Designing a minibinder against an archaeal DUF2240 family protein

A surface that mixes aromatic and aliphatic side chains with charged ones poses a chemical problem: a binder has to cover the greasy groups without stranding the charges away from water. This site on a DUF2240 family protein from Archaea was such a surface, and the binder was a 74-residue minibinder. All structures and binding outcomes here were computed, not measured.

Target sequence: MPYYTNDLRRLLSYLYKVCKGKSNLMPYDCVKNFLLSPLGYGMSKEDFEEVLREASERGLITEVEIKERRFIKLLFDISSYEVKEKPELRKYTDIGYEIERIIQRVTNEDINKIRKKISKIAVDLGLYYPVAAYVLAKHYGIDVSEFEHELWNMLSKT

Starting binder: MLELLILYKGILIQVKKKGSTDEDAVKALSKKMRLVMPEETADEIEKIMNEALEKGEDPFEVAAEKLKEIEKSQ

Here is the predicted structure of the unmutated complex.
């Protein structure tokens, strides 16, 4: 999941408002289009699918079909997470971008090679990308302690 | 210094998503921790988690507390 857990409930409540949800249902297509749109969140299709998968796994949503139309049903108290403005999402990969740039600067390796190494660590150990980037930096002896509190906060909220 | 705790928590989140039992999760966690932690630390945490399983205690809570102690002493 590319985002913080608390951001997920706030995000879903905001989407419910934007997509004019009723009875805890909001149109699937509206949610998809807004999350993918550059005017919305500009997510990749993969990130969109991961966000929905994570929300479903946490018991926050389920998908419902009514008269051949797809809806997303919210399974939590929306009124507790009311938002008036578009929530900022903090992607875990933003920390990963910072760390991979530091690795590139120190090692002078090709950025695609660095990204492949980080991705392999992430897959092999089952780590989120920014944590895997942190591991690779430590392997190179690079001081990435400045990211430790943010990484810990991210992991504690997930 | 939060390195051990970050590695531990990062691995634990994914292991628990895939694991069906605490015993299976402890095995997977122990194996992955050896790849990223000093052998002495990994050995100690594995021992503590297995002891907790035998006592019916939460192996993941005892491991987290021990890692906090190790990091605090460094």
């Amino acid at each position: 999941m590319p985002y913080y857990t608390n951001d997920l409930r706030r995000l879903l409540s905001y989407l419910y408002k934007v997509c004019k949800g009723k009875s805890n249902l909001m149109p699937y297509d509206c949610v998809k289009n807004f999350l993918l749109s550059p005017l919305g969140y500009g997510m990749s299709k993969e990130d969109f699918e991961e966000v929905l998968r994570e929300a479903s796994e946490r018991g926050l949503i389920t998908e419902v079909e009514i008269k051949e139309r797809r809806f997303i049903k919210l399974l939590f108290d929306i009124s507790s997470y009311e938002v008036k403005e578009k929530p900022e999402l903090r992607k875990y990969t933003d920390i990963g971008y910072e760390i991979e740039r530091i690795i590139q600067r120190v090692t002078n390796e090709d950025i695609n090679k660095i990204r492949k190494k980080i991705s392999k660590i992430a897959v092999d150990l089952g780590l989120y990308y920014p944590v895997a980037a942190y591991v690779l930096a430590k392997h190179y002896g690079i001081d990435v302690s400045e990211f430790e509190h943010e990484l810990w906060n991210m992991l504690s909220k997930t | 210094m939060l390195e051990l705790l970050i590695l531990y928590k990062g691995i634990l989140i994914q292991v628990k998503k895939k694991g069906s039992t605490d015993e299976d999760a402890v095995k997977a966690l122990s194996k992955k921790m050896r790849l990223v932690m000093p052998e002495e630390t990994a050995d100690e945490i594995e021992k503590i988690m297995n002891e907790a399983l035998e006592k019916g205690e939460d192996p993941f809570e005892v491991a987290a507390e021990k890692l906090k102690e190790i990091e605090k002493s460094q």

Residues numbered above 100 belong to the target, and all others to the binder. In the starting model, L2 lay against E148, H149 and W152, with a backbone hydrogen bond to E148. Along the binder's first helix, E3 formed a salt bridge with K138, while L5, I6, K9 and I13 together covered W152 and L155, and Q14 rested on G126. From the second helix, K32 and L35 met L125. Each round altered the best design so far, called the parent, and was compared with it.

Round 1 combined K to F at position 9 with I to T at position 11, and was expected to reduce affinity greatly. K9 had lain across W152 and L155, whereas I11 had only grazed L125 and L127. The variant could not be placed reliably on the target, and either the rigid ring or the smaller, more polar threonine could have been responsible.

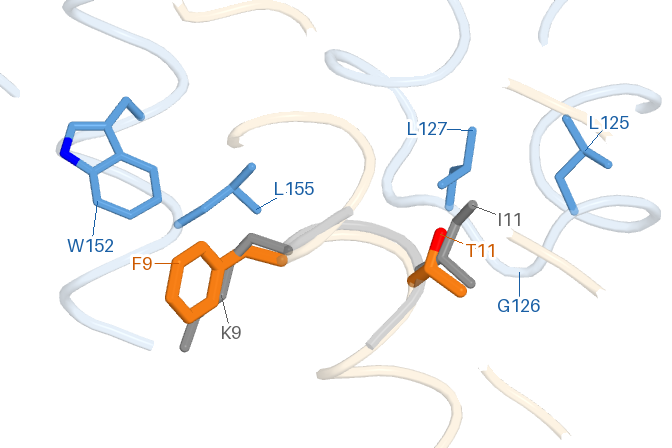
K to F at position 9 and I to T at position 11 near L125, L127, W152 and L155, with old side chains gray, new ones orange and target residues blue. Only one of the repeated predictions is pictured each time, with dashes for its possible hydrogen bonds; the description keeps to bonds found in a majority of the models.

In round 2, I to L at position 6 and K to R at position 9 were together expected to reduce affinity sharply. I6 had been nestled among Y134, E148, W152 and L155, with K9 alongside, and no dependable binding mode emerged afterward. Leucine branches differently from isoleucine and may have fitted poorly, although this round could not separate the replacements.

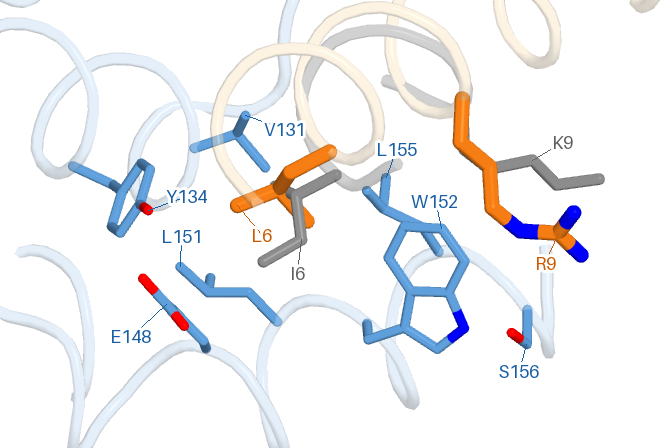
I to L at position 6 and K to R at position 9, near target Y134, E148, W152 and L155.

Round 3, I to E at position 6, was expected to reduce affinity. The binder's placement became uncertain. A carboxylate among Y134, W152 and L155 would have to shed water and sit near the like charge of E148, which suggested that this position needed a hydrophobic side chain.

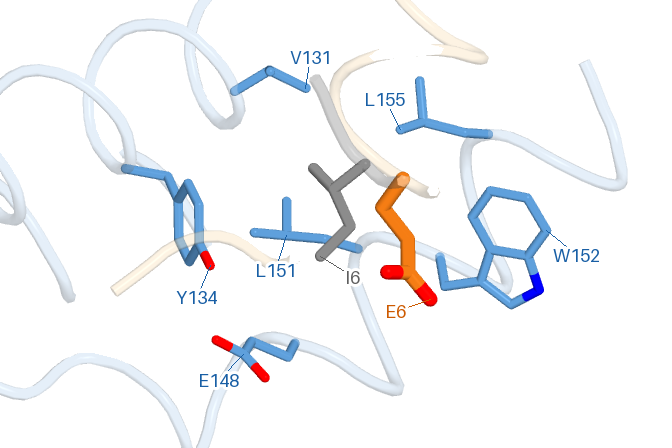
I to E at position 6, laid onto the parent's pose among target Y134, E148, W152 and L155.

Changing L to N at position 2 in round 4 was expected to reduce affinity. Leucine had covered E148, H149 and W152 from the loop before the first helix, but the variant had no well-defined pose. Asparagine keeps the same hydrogen-bonding backbone, so the loss of nonpolar surface was the likelier cause.

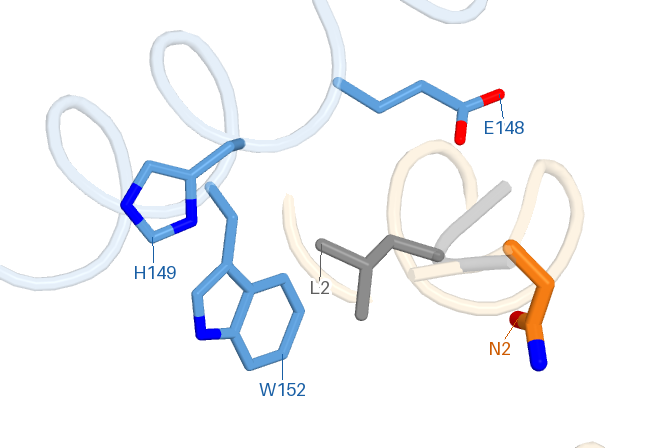
L to N at position 2, beside target E148, H149 and W152.

Round 5 changed E to Q at position 3, with an expected reduction in affinity. E3 had leaned on Y134 and paired with K138, and without it the binder could not be positioned with confidence. Glutamine has nearly the same shape but no charge, which pointed to the salt bridge as important.

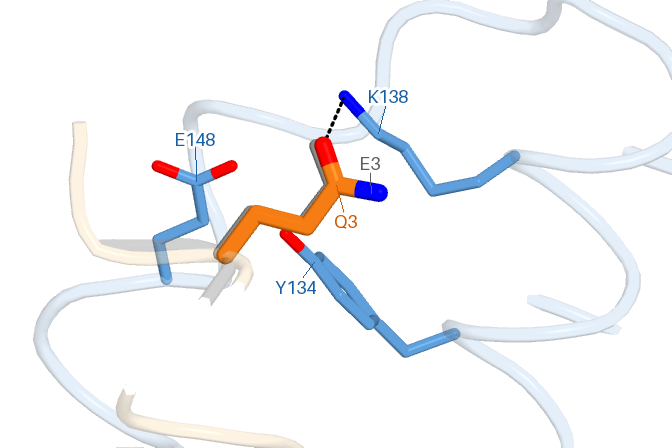
E to Q at position 3, near target Y134, K138 and E148.

Round 6 paired E to Y at position 3 with V to L at position 36, and was expected to reduce affinity. Tyrosine removed the charge facing K138, while V36, in the second helix, had merely brushed L125. The new contacts were uncertain. Losing the salt bridge fitted round 5, but a cost from leucine could not be excluded.

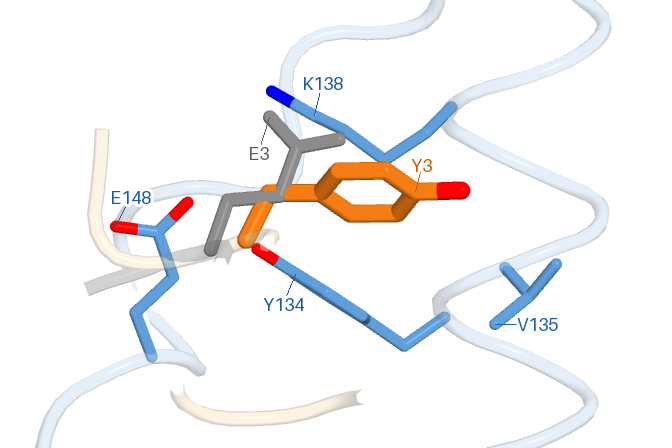
E to Y at position 3, with target Y134, V135, K138 and E148.

In round 7, Q to G at position 14 was expected to enhance affinity greatly. Glutamine had pressed against G126 in a target loop, which glycine scarcely reached. Neighboring I13 gained contact with Y128, although L2 lost its contact with H149 and its hydrogen bond to E148, and K32 lost a hydrogen bond to the D124 backbone. Glycine usually destabilizes a helix, but removing the side chain may have let this one settle better against the loop. The variant became the parent.

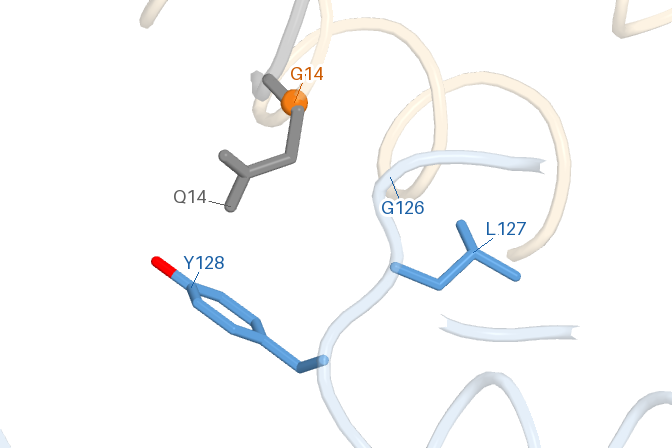
Q to G at position 14, opposite target G126, L127 and Y128.

Round 8, L to T at position 35, was expected to leave affinity about the same. Threonine kept only a trace of leucine's contact with L125, while L2 regained H149. Either these changes offset each other or close packing here mattered little. The parent was retained.

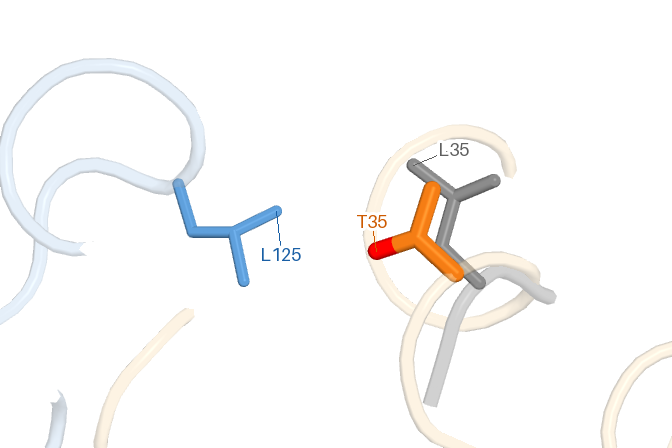
L to T at position 35, next to target L125.

Round 9 brought L to Q at position 5 and L to V at position 35, a combination expected to enhance affinity. Q5 still lay against W152, and V35 against L125. Elsewhere, L2 recovered its backbone hydrogen bond to E148 and V36 came to rest on V135, suggesting a small adjustment in fit. Neither replacement could be credited alone, and both passed into the new parent.

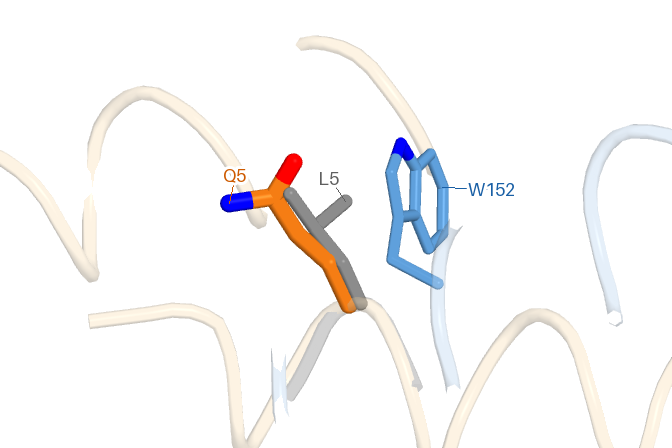
L to Q at position 5, beside target W152.

In round 10, E to Q at position 3 with I to E at position 11 was expected to reduce affinity severely. The pair removed the charged partner of K138 and introduced a charge near the nonpolar L125 and L127, leaving no trustworthy model of the complex. Q3 alone had cost less in an earlier parent, so E11 probably added to the penalty.

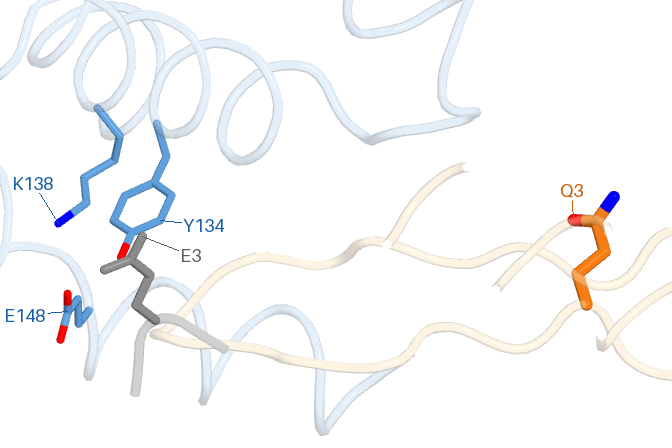
E to Q at position 3, laid onto the parent's pose near target Y134, K138 and E148.

Round 11 changed L to T at position 2 and K to V at position 9, with a large expected reduction in affinity. T2 hydrogen-bonded to E148 but lacked leucine's packing against E148, H149 and W152. V9 kept W152 and lost L155. These shorter side chains apparently covered too little of the target helix, and the hydrogen bond did not compensate.

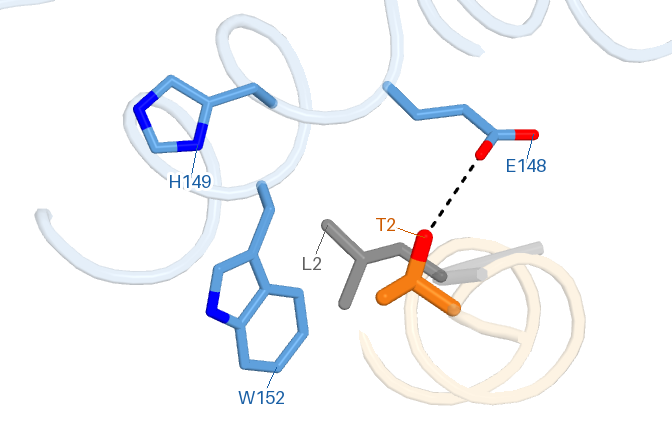
L to T at position 2, with target E148, H149 and W152.

For round 12, K to R at position 9, affinity was expected to stay essentially unchanged. Arginine preserved the contacts with W152 and L155 and added a hydrogen bond to the L155 backbone, while L2 lost its own to E148. The parent kept lysine. This tolerance of another long, basic side chain implicated L6 in round 2, though the parent had since changed.

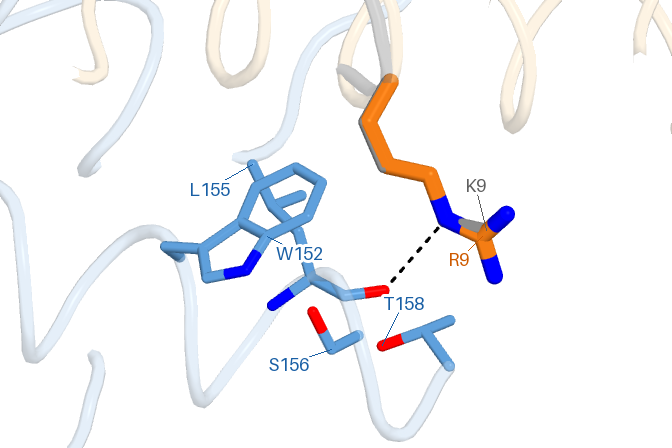
K to R at position 9, near target W152, L155, S156 and T158.

Round 13, I to D at position 11, was expected to reduce affinity greatly. Although I11 had made only glancing contact with L125 and L127, the variant found no convincing seat on the target. Aspartate's charge was probably costly to shield from water beside those leucines. Even a lightly contacting position could thus be chemically demanding.

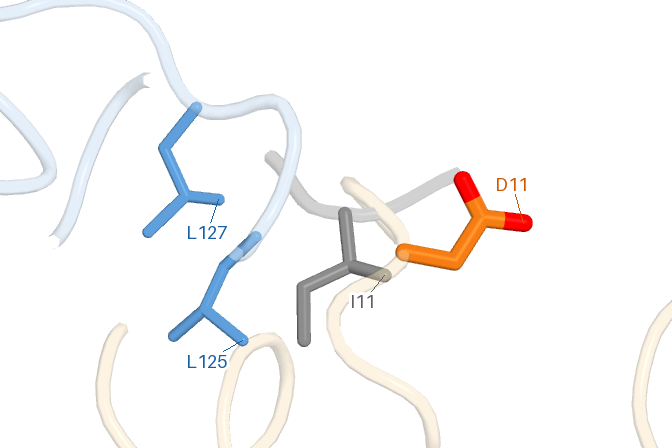
I to D at position 11, facing target L125 and L127.

Round 14 changed K to R at position 32 and was expected to make no appreciable difference to affinity. Arginine lay against L125 as lysine had, and also hydrogen-bonded to its backbone. Such a bond may gain little when it merely replaces one to water. The replacement was not carried forward.

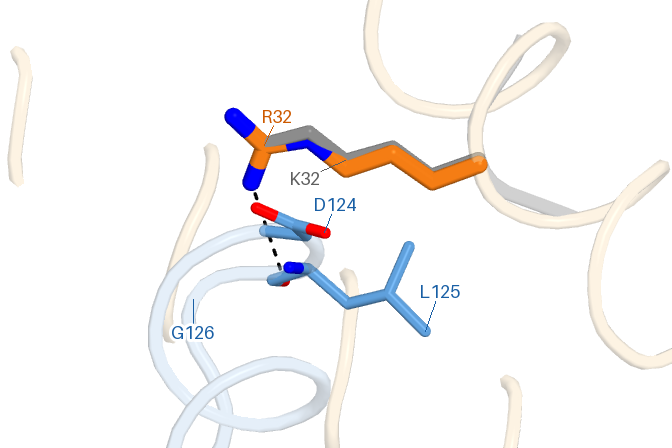
K to R at position 32, beside target D124, L125 and G126.

In round 15, L to E at position 2 and Q to R at position 5 were expected to reduce affinity. E2 only skimmed E148, H149 and W152, which leucine had covered. R5 maintained contact with W152, but I6 lost L155. Repulsion between E2 and E148 was a plausible contributor, although the replacements were not tested separately.

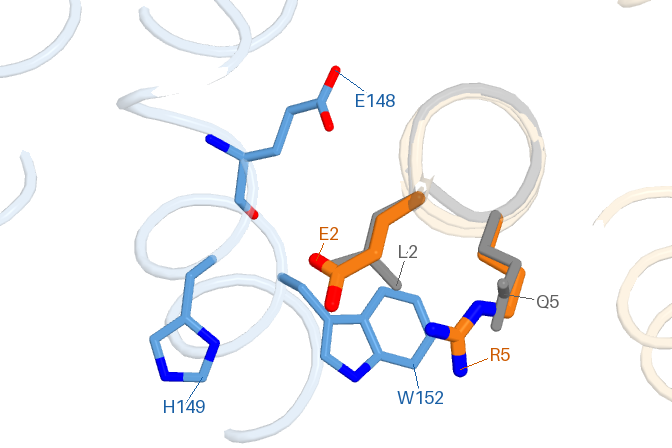
L to E at position 2 and Q to R at position 5, near target E148, H149 and W152.

Round 16 combined I to V at position 13 with K to L at position 32, and was expected to reduce affinity sharply. I13 had reached Y128, L155 and T158, whereas valine, one carbon smaller, held only Y128. L32 stayed against L125, but I6 lost L155 and V36 lost V135. Both helices seemed to have loosened, and either replacement could have contributed.

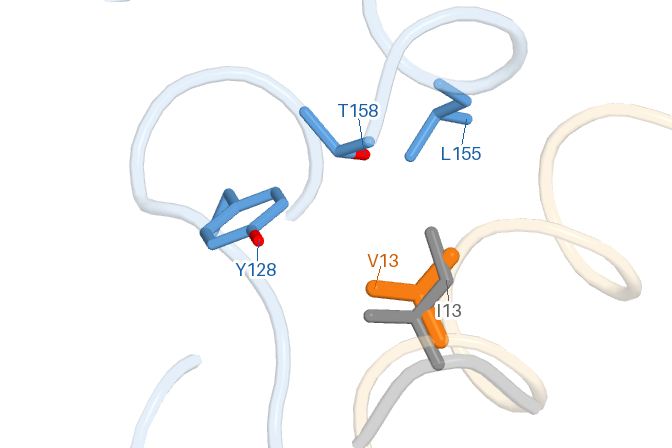
I to V at position 13, among target Y128, L155 and T158.

With L to F at position 7, round 17 was expected to reduce affinity greatly. L7, in the first helix, had rested on Y134, and the variant's placement was unresolved. Aromatic rings can stack favorably, but only with suitable room and orientation, and phenylalanine may have been too bulky here.

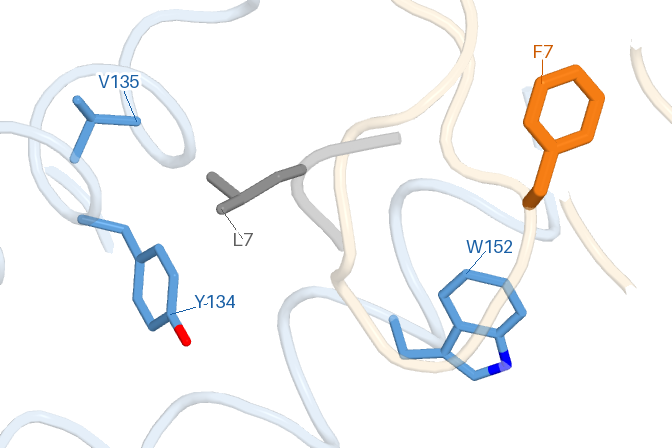
L to F at position 7, laid onto the parent's pose near target Y134, V135 and W152.

Round 18 introduced L to F at position 2 and V to Y at position 35, together expected to reduce affinity. F2 kept H149 but lost E148 and W152. Y35 retained L125 and extended to H139, while I6 parted from Y134. The larger rings may have displaced the binder, gaining one contact at the expense of more useful ones.

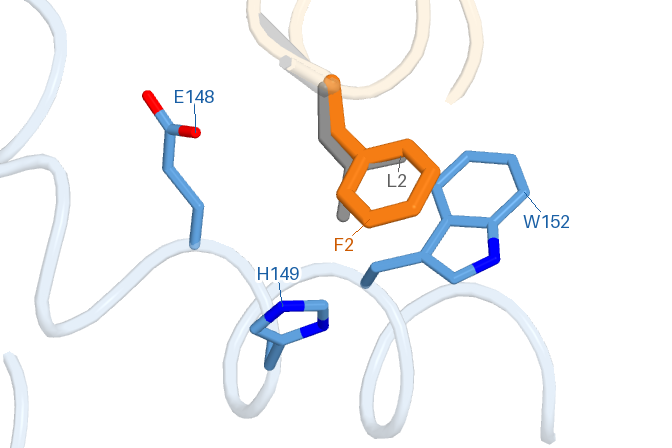
L to F at position 2, beside target E148, H149 and W152.

Round 19 paired I to L at position 11 with K to Q at position 18, and was expected to enhance affinity. L11 settled against L127, which isoleucine had only grazed. Position 18, farther along the first helix, had no persistent target contact before or after. Better packing at 11 was the visible explanation, but an indirect effect of removing the charge at 18 remained possible. Both replacements were kept.

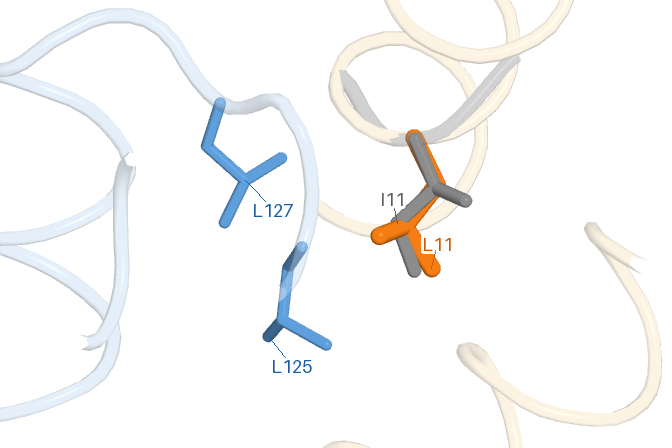
I to L at position 11, facing target L125 and L127.

That design was the best overall, with the sequence: MLELQILYKGLLIGVKKQGSTDEDAVKALSKKMRVVMPEETADEIEKIMNEALEKGEDPFEVAAEKLKEIEKSQ

It carried L to Q at position 5, I to L at 11, Q to G at 14, K to Q at 18 and L to V at 35, together expected to enhance affinity greatly over the start. Its confidently modelled interface also showed I6 against L151 and K17 hydrogen-bonded to Y128, while L2 lay against E148 and W152 without its backbone hydrogen bond.

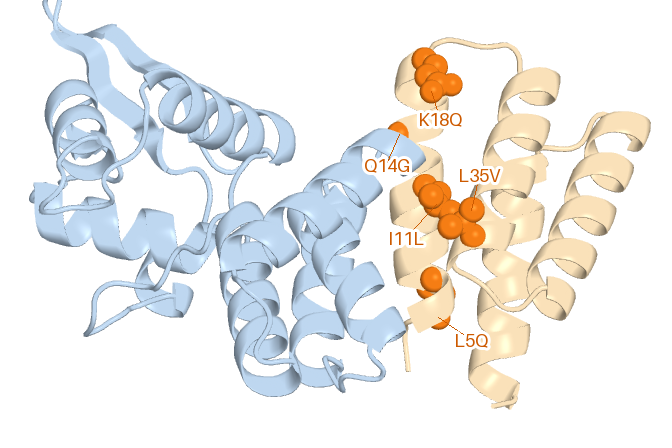
The final complex, with the target pale blue, the binder pale orange and side chains that differ from the start as orange spheres.

The predictions favored a binder whose first helix and preceding loop fitted aliphatic side chains closely to the target: leucine at 2 against W152, isoleucine at 6 among Y134, W152 and L155, leucine at 7 against Y134, leucine at 11 against L127, and isoleucine at 13 between Y128 and L155. They also favored a negative charge at 3 for K138, a long lysine or arginine at 9 across W152 and L155, and glycine at 14 opposite G126. The preferences for length at 9, leucine over isoleucine at 11 and isoleucine at 13 rested on paired replacements. Near L125, the second helix accepted lysine or arginine at 32 and leucine, threonine or valine at 35. The changes to avoid, on these predictions, were acidic residues at 6 or 11, polar residues at 2, loss of the charge at 3, and an aromatic ring at 7 or, less certainly, at 2 or 9.